A lysine on a loop of the target sits among the antibody's CDR-H2, CDR-H3 and CDR-L3, with its charge paired to a heavy-chain aspartate. The target is a helix-turn-helix domain-containing protein from Actinomycetes, and the binder is an antibody Fv. All structures and binding effects here come from prediction, not measurement.

Target sequence: MQVRDPAVLRRWRKQRRYTQRELGMLVKRSHTTIHALETGKLRTLSEDLAISLASRLEVPWEDLFVERGAFGVSELSTAVQIA

Starting Fv: VH: QVQLPESGPRLVKPSETLSLTCSVSGESISDSDIANTWIRQHPGKGLEWIGNIFGMGDTTYSPSLKTRLTISIDTSKNQFYLRLNSATAADTAVYYCARDPPLLTSSGWYLVGMGVWGQGTTVTVSS VL: DIVMTQSPLSLPVTPGEPASISCRSSQSLLYDDGKNLLDWYLQKPGQSPQLLIYLASNRFSGVPDRFSGSGSGTYFTLKISRVEAEDVGVYYCMQNYLAPFTFGQGTKVEIK

The predicted pose of the binder on its target:
């Protein structure tokens, strides 16, 4: 899954009055991961994390995230591809 | 000390693929908390963020390059890679790899600065 | 995209004198926890960029205390209290607030 808009994700966390650390604990991720998602440094995430974030923020997951296939060629990187 | 030598062909023909390797020594790139980053600098111009990859393979790309860009990682080789398809003269630049380690703040550790850089490699796209 | 604008673009200096570089962002870099997500980098002639300041005011490990950063929101300043010959190069600000992460156009500091 991918974040639609990192700024919207941050806005909902603020609306629910969670710190990045608090939200991270609720979804079993580091505050560094939450920060990276909210700045767009990290754009992709697992379906489990996306659903967990949407649940804790009380927002439909479709408003915050998109499935990988919706962006076309996203998420095609592999560990075995070497130039 | 952590070092980040870049390697790859220095001359690329137009329409071909620009491919670079960043070899990380002194620490493991499998740490999921560190962004492995590509930056470029055009001749006589400033710096441009290209994108980054985390140890688990999660990527983020600059929107201006996204349609041509692939960043990948091989943790067994401690390397991450840049591929830029359909190269043009506008892609001529010095390419840097950098790592964005956690830095101490009053609120804990955050990825808020690129503290380690490679030496850079010049890539020329020309016929 | 957040546009970063530096001033001046060229700064001739005399060793021992102070220097000041400004950086302006097209939107606030102030995070809800009070952090300003703004970096300063120095690229010395023929070298890779190096981190000087993170979060607007924190010196990176090994950076001399003659370098200081200040500012908040949309306006930031890097100061060198007493310029040394080794401080010549191009200084860049960079916003770390929202991707795509963007740099200022650079300020070339050179000995006059």
């Amino acid at each position: 899954m991918q974040v639609r808009d990192p700024a919207v994700l941050r806005r909902w966390r603020k609306q629910r009055r969670y710190t990045q650390r608090e939200l991270g604990m609720l979804v079993k991720r580091s505050h560094t991961t939450i920060h990276a998602l909210e700045t767009g440094k990290l754009r992709t995430l697992s379906e489990d994390l996306a659903i967990s974030l949407a649940s804790r923020l009380e927002v439909p997951w479709e408003d915050l995230f998109v499935e990988r296939g919706a962006f076309g060629v996203s998420e095609l990187s592999t560990a075995v591809q070497i130039a | 000390q952590v070092q980040l030598p870049e390697s790859g062909p220095r001359l690329v023909k137009p329409s071909e693929t620009l491919s670079l390797t960043c070899s990380v020594s002194g620490e493991s790139i499998s740490d999921s908390d560190i962004a492995n980053t590509w930056i470029r600098q055009h001749p006589g111009k400033g710096l441009e963020w290209i994108g980054n990859i985390f140890g688990m393979g999660d990527t983020t790309y600059s929107p201006s390059l996204k349609t041509r860009l692939t960043i990948s990682i091989d943790t067994s080789k401690n390397q991450f890679y840049l591929r830029l398809n359909s190269a043009t003269a506008a892609d001529t630049a010095v390419y840097y790899c950098a790592r964005d380690p956690p830095l101490l703040t009053s609120s804990g550790w955050y990825l808020v600065g690129m503290g380690v850089w490679g030496q850079g490699t010049t890539v020329t796209v020309s016929s | 995209d957040i546009v970063m604008t530096q001033s001046p673009l060229s700064l001739p200096v005399t060793p021992g004198e102070p220097a000041s570089i400004s950086c302006r962002s097209s939107q606030s870099l102030l995070y809800d926890d009070g952090k300003n997500l703004l970096d300063w980098y120095l690229q010395k002639p023929g070298q890779s960029p190096q981190l000087l300041i993170y979060l607007a005011s924190n010196r990176f490990s090994g950076v001399p205390d003659r370098f200081s950063g200040s500012g908040s929101g949309t306006y930031f300043t890097l100061k060198i209290s007493r310029v040394e010959a080794e401080d010549v190069g191009v200084y860049y600000c960079m916003q770390n607030y929202l991707a795509p992460f963007t740099f200022g156009q650079g300020t070339k500091v050179e000995i006059k």

Numbering is sequential along each chain. The lysine is target K41, and its partner is VH D100. VH CDR-H2 lies along the target loop from G40 to T44, CDR-H3 reaches the helical target residues H31, T32 and H35, and VL CDR-L1 faces the basic target residues R10, R13 and K14. Each variant is compared with the reference, the best design so far, which is initially the starting Fv.

The first variant is VH G57Y/D58S/V112P. G57 has no stable contact, D58 rests against target L42 and hydrogen-bonds to T44, and V112 grazes target H35. Introduced into the reference, the substitutions produce a predicted gain in binding, and this becomes the new reference. The pose shifts: Y57 meets target A79 and I82, S58 hydrogen-bonds to the backbone of target R43 and T44, and P112 makes no lasting contact. VH F54 and L104 gain contacts, while VH A35 and T60 lose some. A small hydroxyl may suit the loop's exposed backbone, though no substitution can be credited alone.

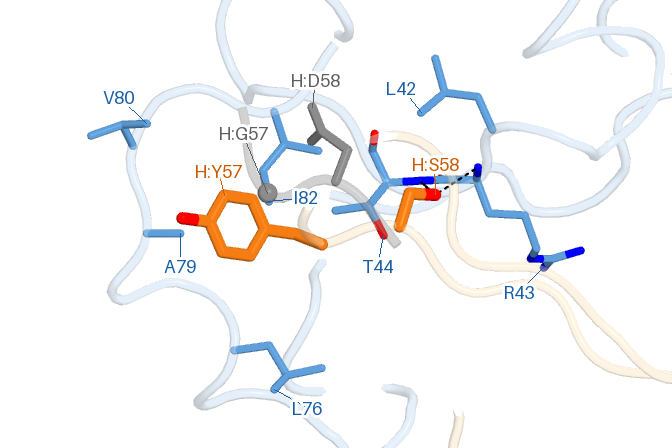
VH D58S and G57Y near target L42, R43, T44, A79 and I82, with old side chains gray, new ones orange and target residues blue. Throughout, dashed lines are the polar contacts of just the one model drawn; the text goes by what most predictions agree on, which may be fewer bonds.

In VH L103F with VL D32R, the outgoing leucine lies against target H35 and the aspartate forms salt bridges with target R10 and R13. This binder is predicted to stick far worse than the reference, which stays. No reliable complex emerges. Placing an arginine opposite target arginines plausibly turns attraction into repulsion, although the phenylalanine may contribute.

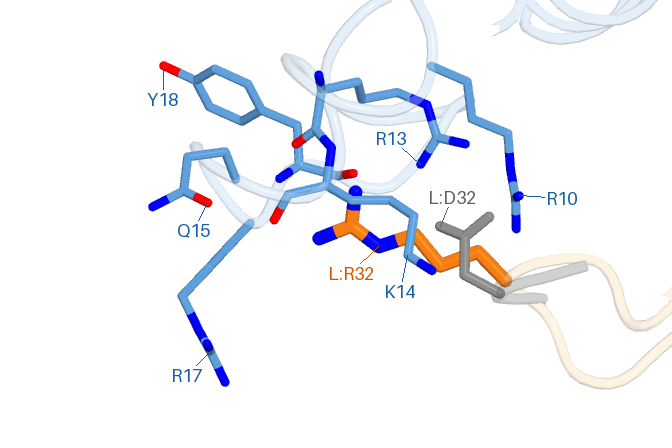
VL D32R overlaid on the reference pose, beside target R10, R13 and K14.

VH S58H with VL L30W replaces the serine bonded to the target backbone at R43 and T44, and a leucine that only brushes target R10. The model suggests that the pair greatly hinders recognition, and it is dropped. The binder cannot be placed with confidence. Both side chains grow, so crowding is possible at either site.

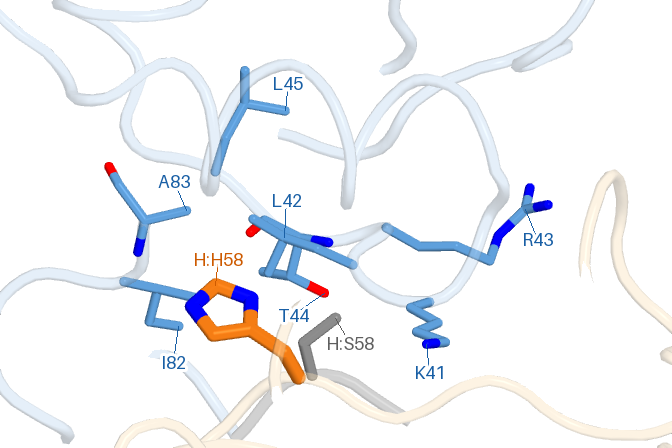
VH S58H overlaid on the reference pose, beside target L42, R43 and T44.

VH S58L with VL F101D changes the same serine and a phenylalanine lying against target T39 and K41. According to the prediction, this makes the binder much worse at holding the target, so the reference stands. The pose is unresolved. Leucine cannot supply side-chain hydrogen bonds, and aspartate, despite the nearby lysine, lacks the ring's nonpolar surface.

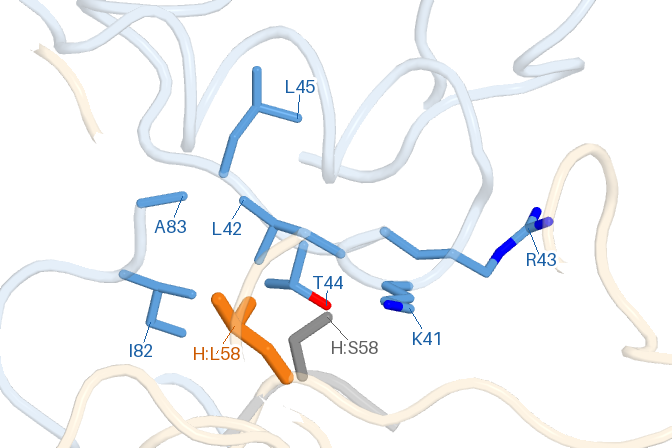
VH S58L overlaid on the reference pose, along target K41 to L45.

Next is VH L104F with VL Y97L. L104 touches target H31 and bonds through its backbone to target T32, while Y97 leans on target R10 and hydrogen-bonds to it. The pair produces a large predicted loss in binding and is set aside. Without a dependable pose the cause is uncertain, but leucine at VL 97 offers the arginine no polar side-chain partner.

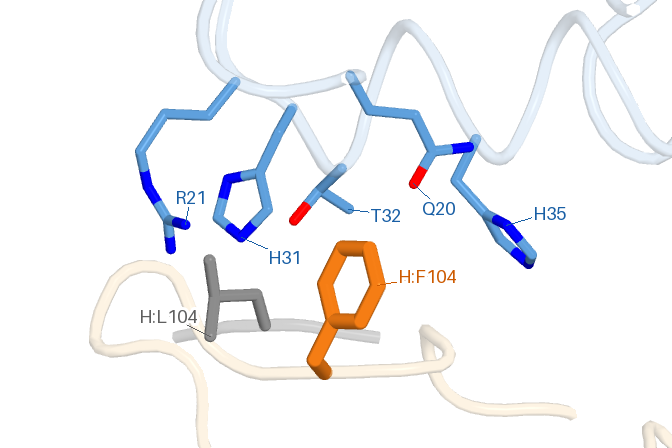
VH L104F near target H31, T32 and H35.

VH W109Y with VL Y97D changes that same tyrosine at target R10, along with a tryptophan that has no stable contact in the current reference. The binder bearing both is predicted to stick better and becomes the reference. D97 forms a salt bridge and a backbone hydrogen bond with target R10, while Y109 makes no persistent contact. VL D32 gives up its bridge to R10, and VL L98 gains target A7. Charge pairing at VL 97 is the likelier explanation, though it is not isolated.

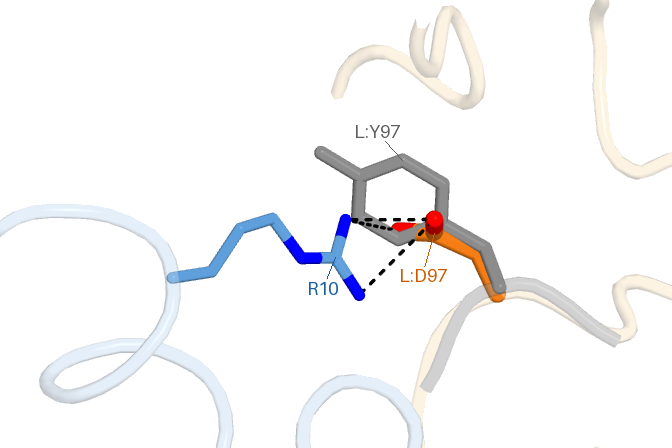
VL Y97D beside target R10.

VL D32P/D97E alters the aspartates paired with target R13 and R10, respectively. The model suggests that this severely hinders recognition, and both aspartates stay. No convincing pose is found. Proline removes a charge and constrains CDR-L1, while glutamate keeps its charge but extends it farther. The pair cannot show whether glutamate alone would be tolerated.

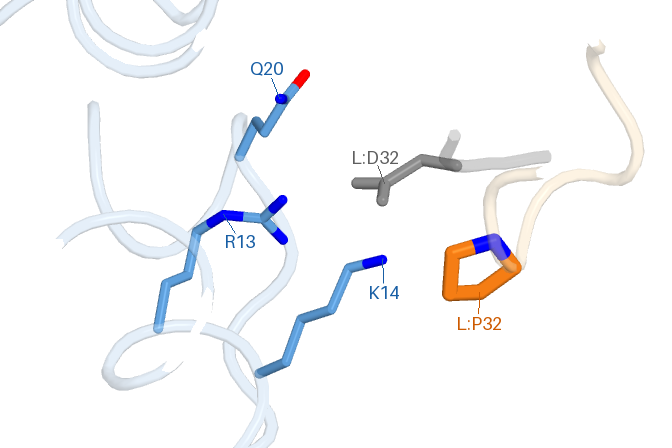
VL D32P overlaid on the reference pose, near target R13, K14 and Q20.

VH S58H/G108S revisits the serine bonded to the target loop and changes a glycine at the fringe of target R21 and H31. According to the prediction, the binder becomes far worse at holding the target, and the reference is unchanged. Yet H58 lies against target L42 and T44 and hydrogen-bonds to T44, while S108 skims target R21. These contacts do not explain the loss. Histidine may strain the fit, or CDR-H3 may need glycine's flexibility.

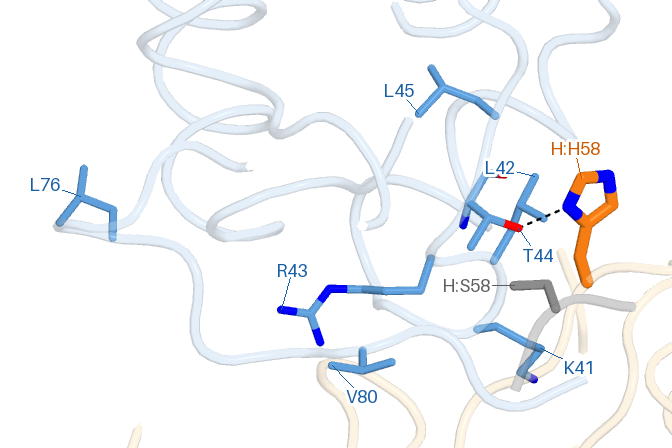
VH S58H beside target L42, R43 and T44.

VH L111Y/G113S changes CDR-H3 residues that lack stable target contacts in the reference. The pair produces a predicted gain in binding and is carried forward. The pose shifts, and Y111 lies against target H35 while hydrogen-bonding to target Q20; S113 stays out of steady contact. VH G108 now bonds to target R21 and VH Y109 meets Q20, as VH L103, L104 and T105 lose contacts at target H35 or H31. Tyrosine probably suits this spot by offering a ring to the histidine and a hydroxyl to the glutamine, though serine may help shape the loop.

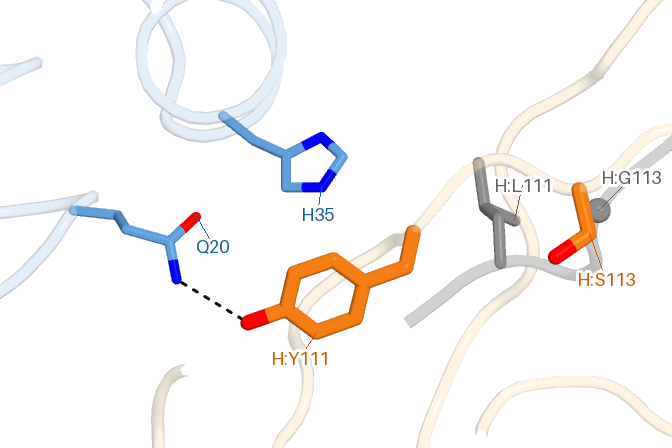
VH L111Y and G113S near target Q20 and H35, with the earlier binder overlaid on the variant's pose.

VH N36W/M56E with VL D33E also replaces residues with no steady hold on the target. This binder is predicted to stick worse than the reference and is not kept. E33 gains a salt bridge to target R21, while W36 and E56 make no lasting contact. The pose moves, restoring contacts for VH L103 and L104 but separating VH G108 from target R21 and VH Y109 from target Q20 and R21. The new bridge may come at the expense of a more useful CDR-H3 arrangement.

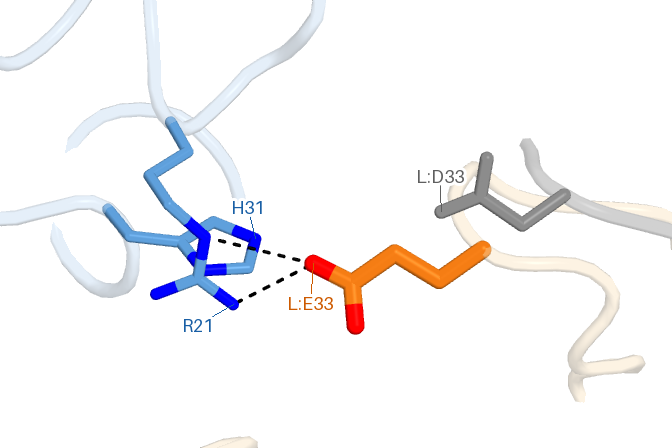
VL D33E near target R21 and H31.

VH F54E/Y111R with VL Y31R exchanges aromatic rings for charges. F54 covers target A36, K41 and L42, and Y111 links target Q20 and H35. Y31 rests against target R10, Q20 and H35 and hydrogen-bonds to E38. The model suggests that the substitutions strongly hinder recognition, so the rings stay. The complex is poorly defined. Lost ring surface and added positive charge near a basic patch are both plausible causes.

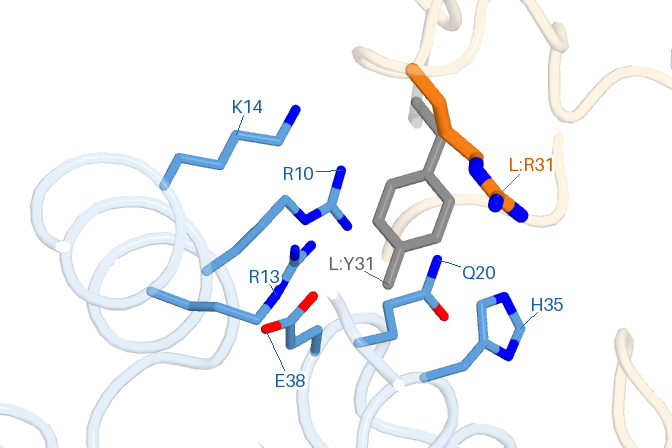
VL Y31R overlaid on the reference pose, among target R10, Q20, H35 and E38.

In VH D33L/Y111S with VL F101N, D33 only grazes target S30, T32 and T33, Y111 spans target Q20 and H35, and F101 adjoins target T39 and K41. According to the prediction, the binder holds the target far less well, and the variant is dropped. No trustworthy pose results. Serine keeps a hydroxyl but probably lacks tyrosine's reach, and asparagine cannot match the phenyl surface.

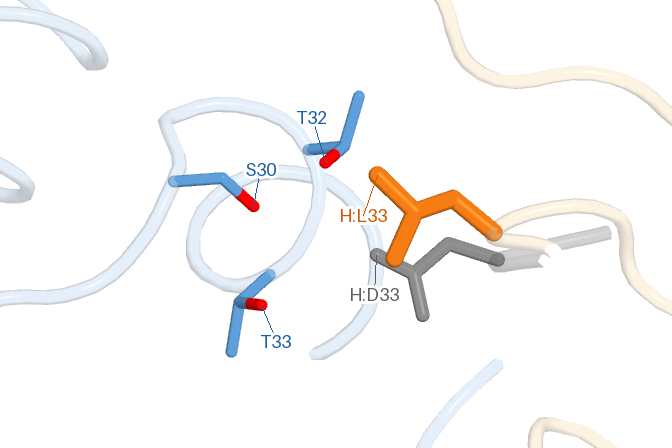
VH D33L near target S30, T32 and T33.

VH F54D/T59S changes the ring over target A36, K41 and L42, plus a threonine in marginal contact with target R43. The pair produces a large predicted loss in binding, leaving the reference in place. The binding mode is uncertain. Since the threonine change is mild, the aspartate is the stronger suspect. As with glutamate here, an acid seems a poor match for alanine, leucine and the lysine's hydrocarbon stem.

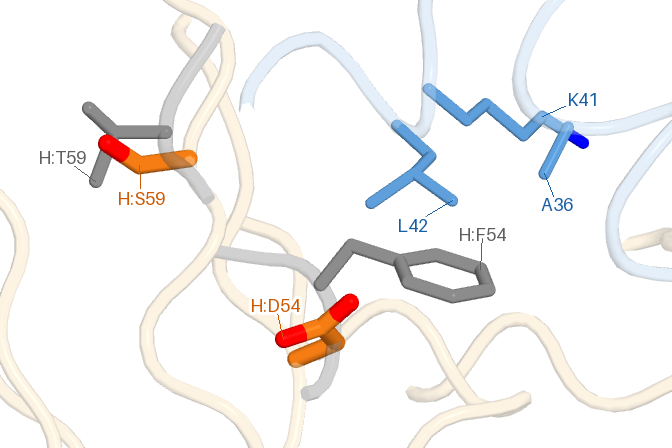
VH F54D and T59S overlaid on the reference pose, with target A36, K41 and L42.

VL Y31F/D32A removes the hydroxyl bonded to target E38 and a carboxylate that now bridges target R13 and K14 and hydrogen-bonds to target Q20. The binder is predicted to stick much worse, and the reference is retained. It has no well-supported placement. The ring survives, which points to the lost polar groups without separating their contributions.

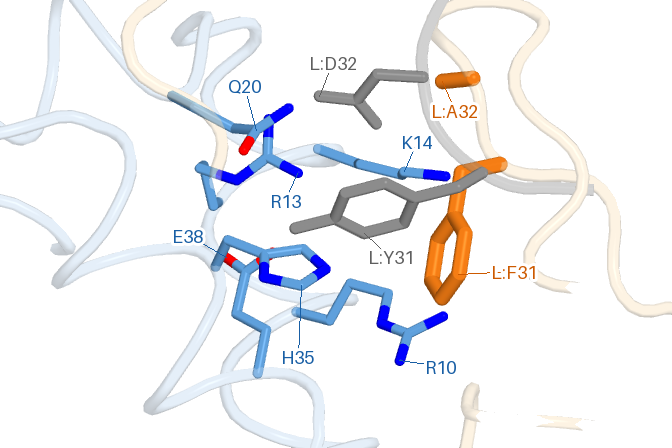
VL Y31F and D32A overlaid on the reference pose, facing target R13, K14, Q20 and E38.

VH P112R with VL N96Y replaces a proline that now rests on target H35 and an asparagine hydrogen-bonded to target K41. The model suggests that recognition suffers greatly, and neither is adopted. The pose is again indeterminate. Both replacements are bulky and may crowd the site, and arginine also gives up proline's restraint on CDR-H3.

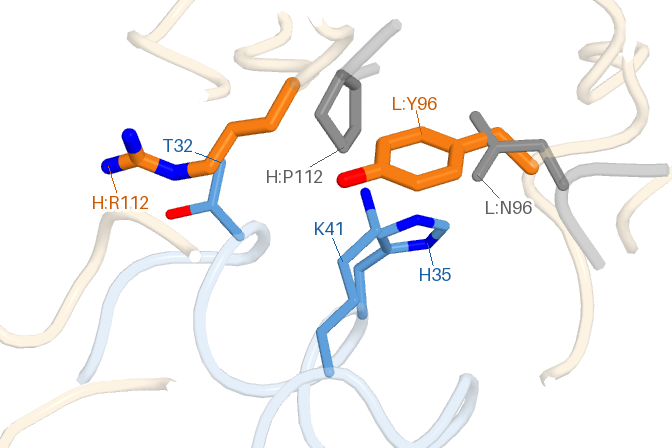
VH P112R and VL N96Y near target T32, H35 and K41.

VH A35Y with VL D32Q changes an alanine just within reach of target K41 and the aspartate serving target R13, K14 and Q20. According to the prediction, the binder is far worse at holding the target, so the reference stays. No credible complex forms in the model. Glutamine can hydrogen-bond but cannot form salt bridges, and tyrosine may crowd the lysine. Every replacement of VL D32 removes its negative charge and accompanies a large predicted loss, though always alongside another substitution.

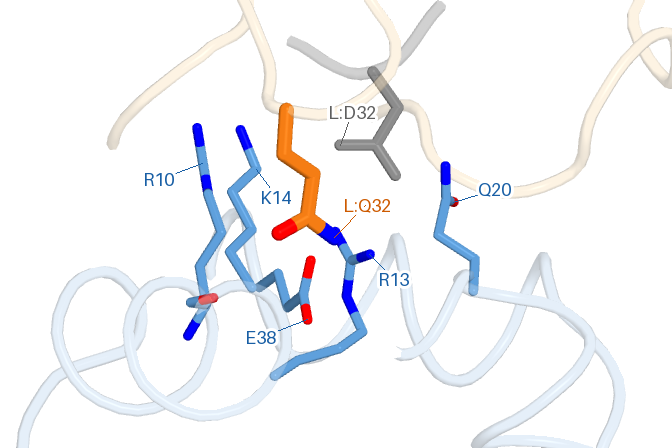
VL D32Q overlaid on the reference pose, near target R13, K14 and Q20.

VH Y109F with VL F101L alters a tyrosine that now lies against target Q20, R21 and H31 and bonds to the R21 backbone, and the phenylalanine at target T39 and K41. The pair produces a predicted loss in binding and is not kept. F109 has no stable contact, and L101 retains only K41. VH P102 gains target T32, but VH Y111 loses its hydrogen bond to target Q20, and VL D32 its close fit against that residue. The hydroxyl may anchor this stretch of CDR-H3, while leucine appears to cover less than the ring.

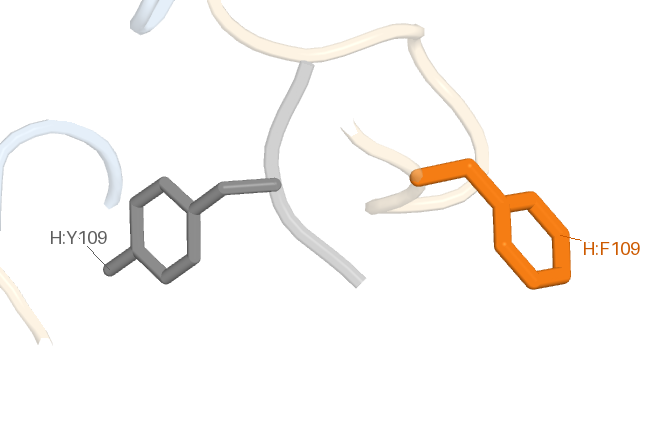
VH Y109F, with the earlier binder overlaid on the variant's pose and no target residue close enough to draw.

The best design overall carries VH G57Y/D58S/W109Y/L111Y/V112P/G113S and VL Y97D. It is predicted to bind far better than the starting Fv, with a confidently modelled interface.

Final Fv: VH: QVQLPESGPRLVKPSETLSLTCSVSGESISDSDIANTWIRQHPGKGLEWIGNIFGMYSTTYSPSLKTRLTISIDTSKNQFYLRLNSATAADTAVYYCARDPPLLTSSGYYYPSMGVWGQGTTVTVSS VL: DIVMTQSPLSLPVTPGEPASISCRSSQSLLYDDGKNLLDWYLQKPGQSPQLLIYLASNRFSGVPDRFSGSGSGTYFTLKISRVEAEDVGVYYCMQNDLAPFTFGQGTKVEIK

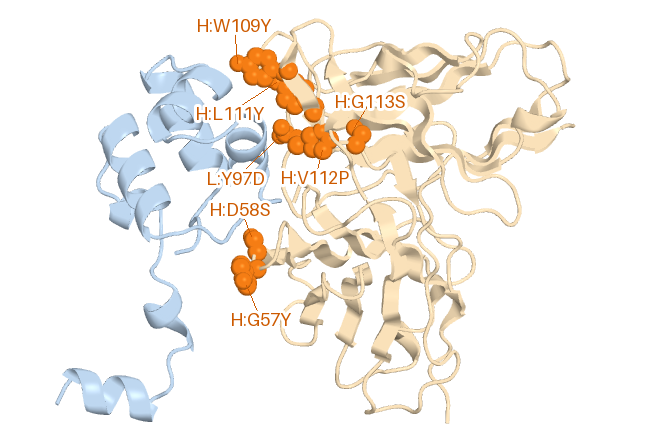
The whole final complex, with the target pale blue, the binder pale orange and side chains that differ from the start as orange spheres.

The predictions favor acids facing the target's basic residues: VL D97 at R10, VL D32 at R13 and K14, and VH D100 at K41. Around the target loop, they favor the nonpolar rings of VH F54 and VL F101, with compact polar residues supplying hydrogen bonds. VH N52, S58 and T60 engage the target backbone, and VL N96 engages K41. VL L98 and A99 complete this side at target P6, A7, T39 and G40. Across target Q20, R21, H31, H35 and E38, the preference is for tyrosines that combine a ring with a hydroxyl, at VH 109, VH 111 and VL 31, with VH G108, Y110 and P112 also in contact.

The predictions disfavor removing the charge at VL 32, trading interface rings for charged or smaller side chains other than at VL 97, and adding bulk at VH 58, VH 112 or VL 96. A new salt bridge is also no assurance of a predicted gain when CDR-H3 loses its seating. Because every variant combines substitutions, these preferences remain inferences about individual positions.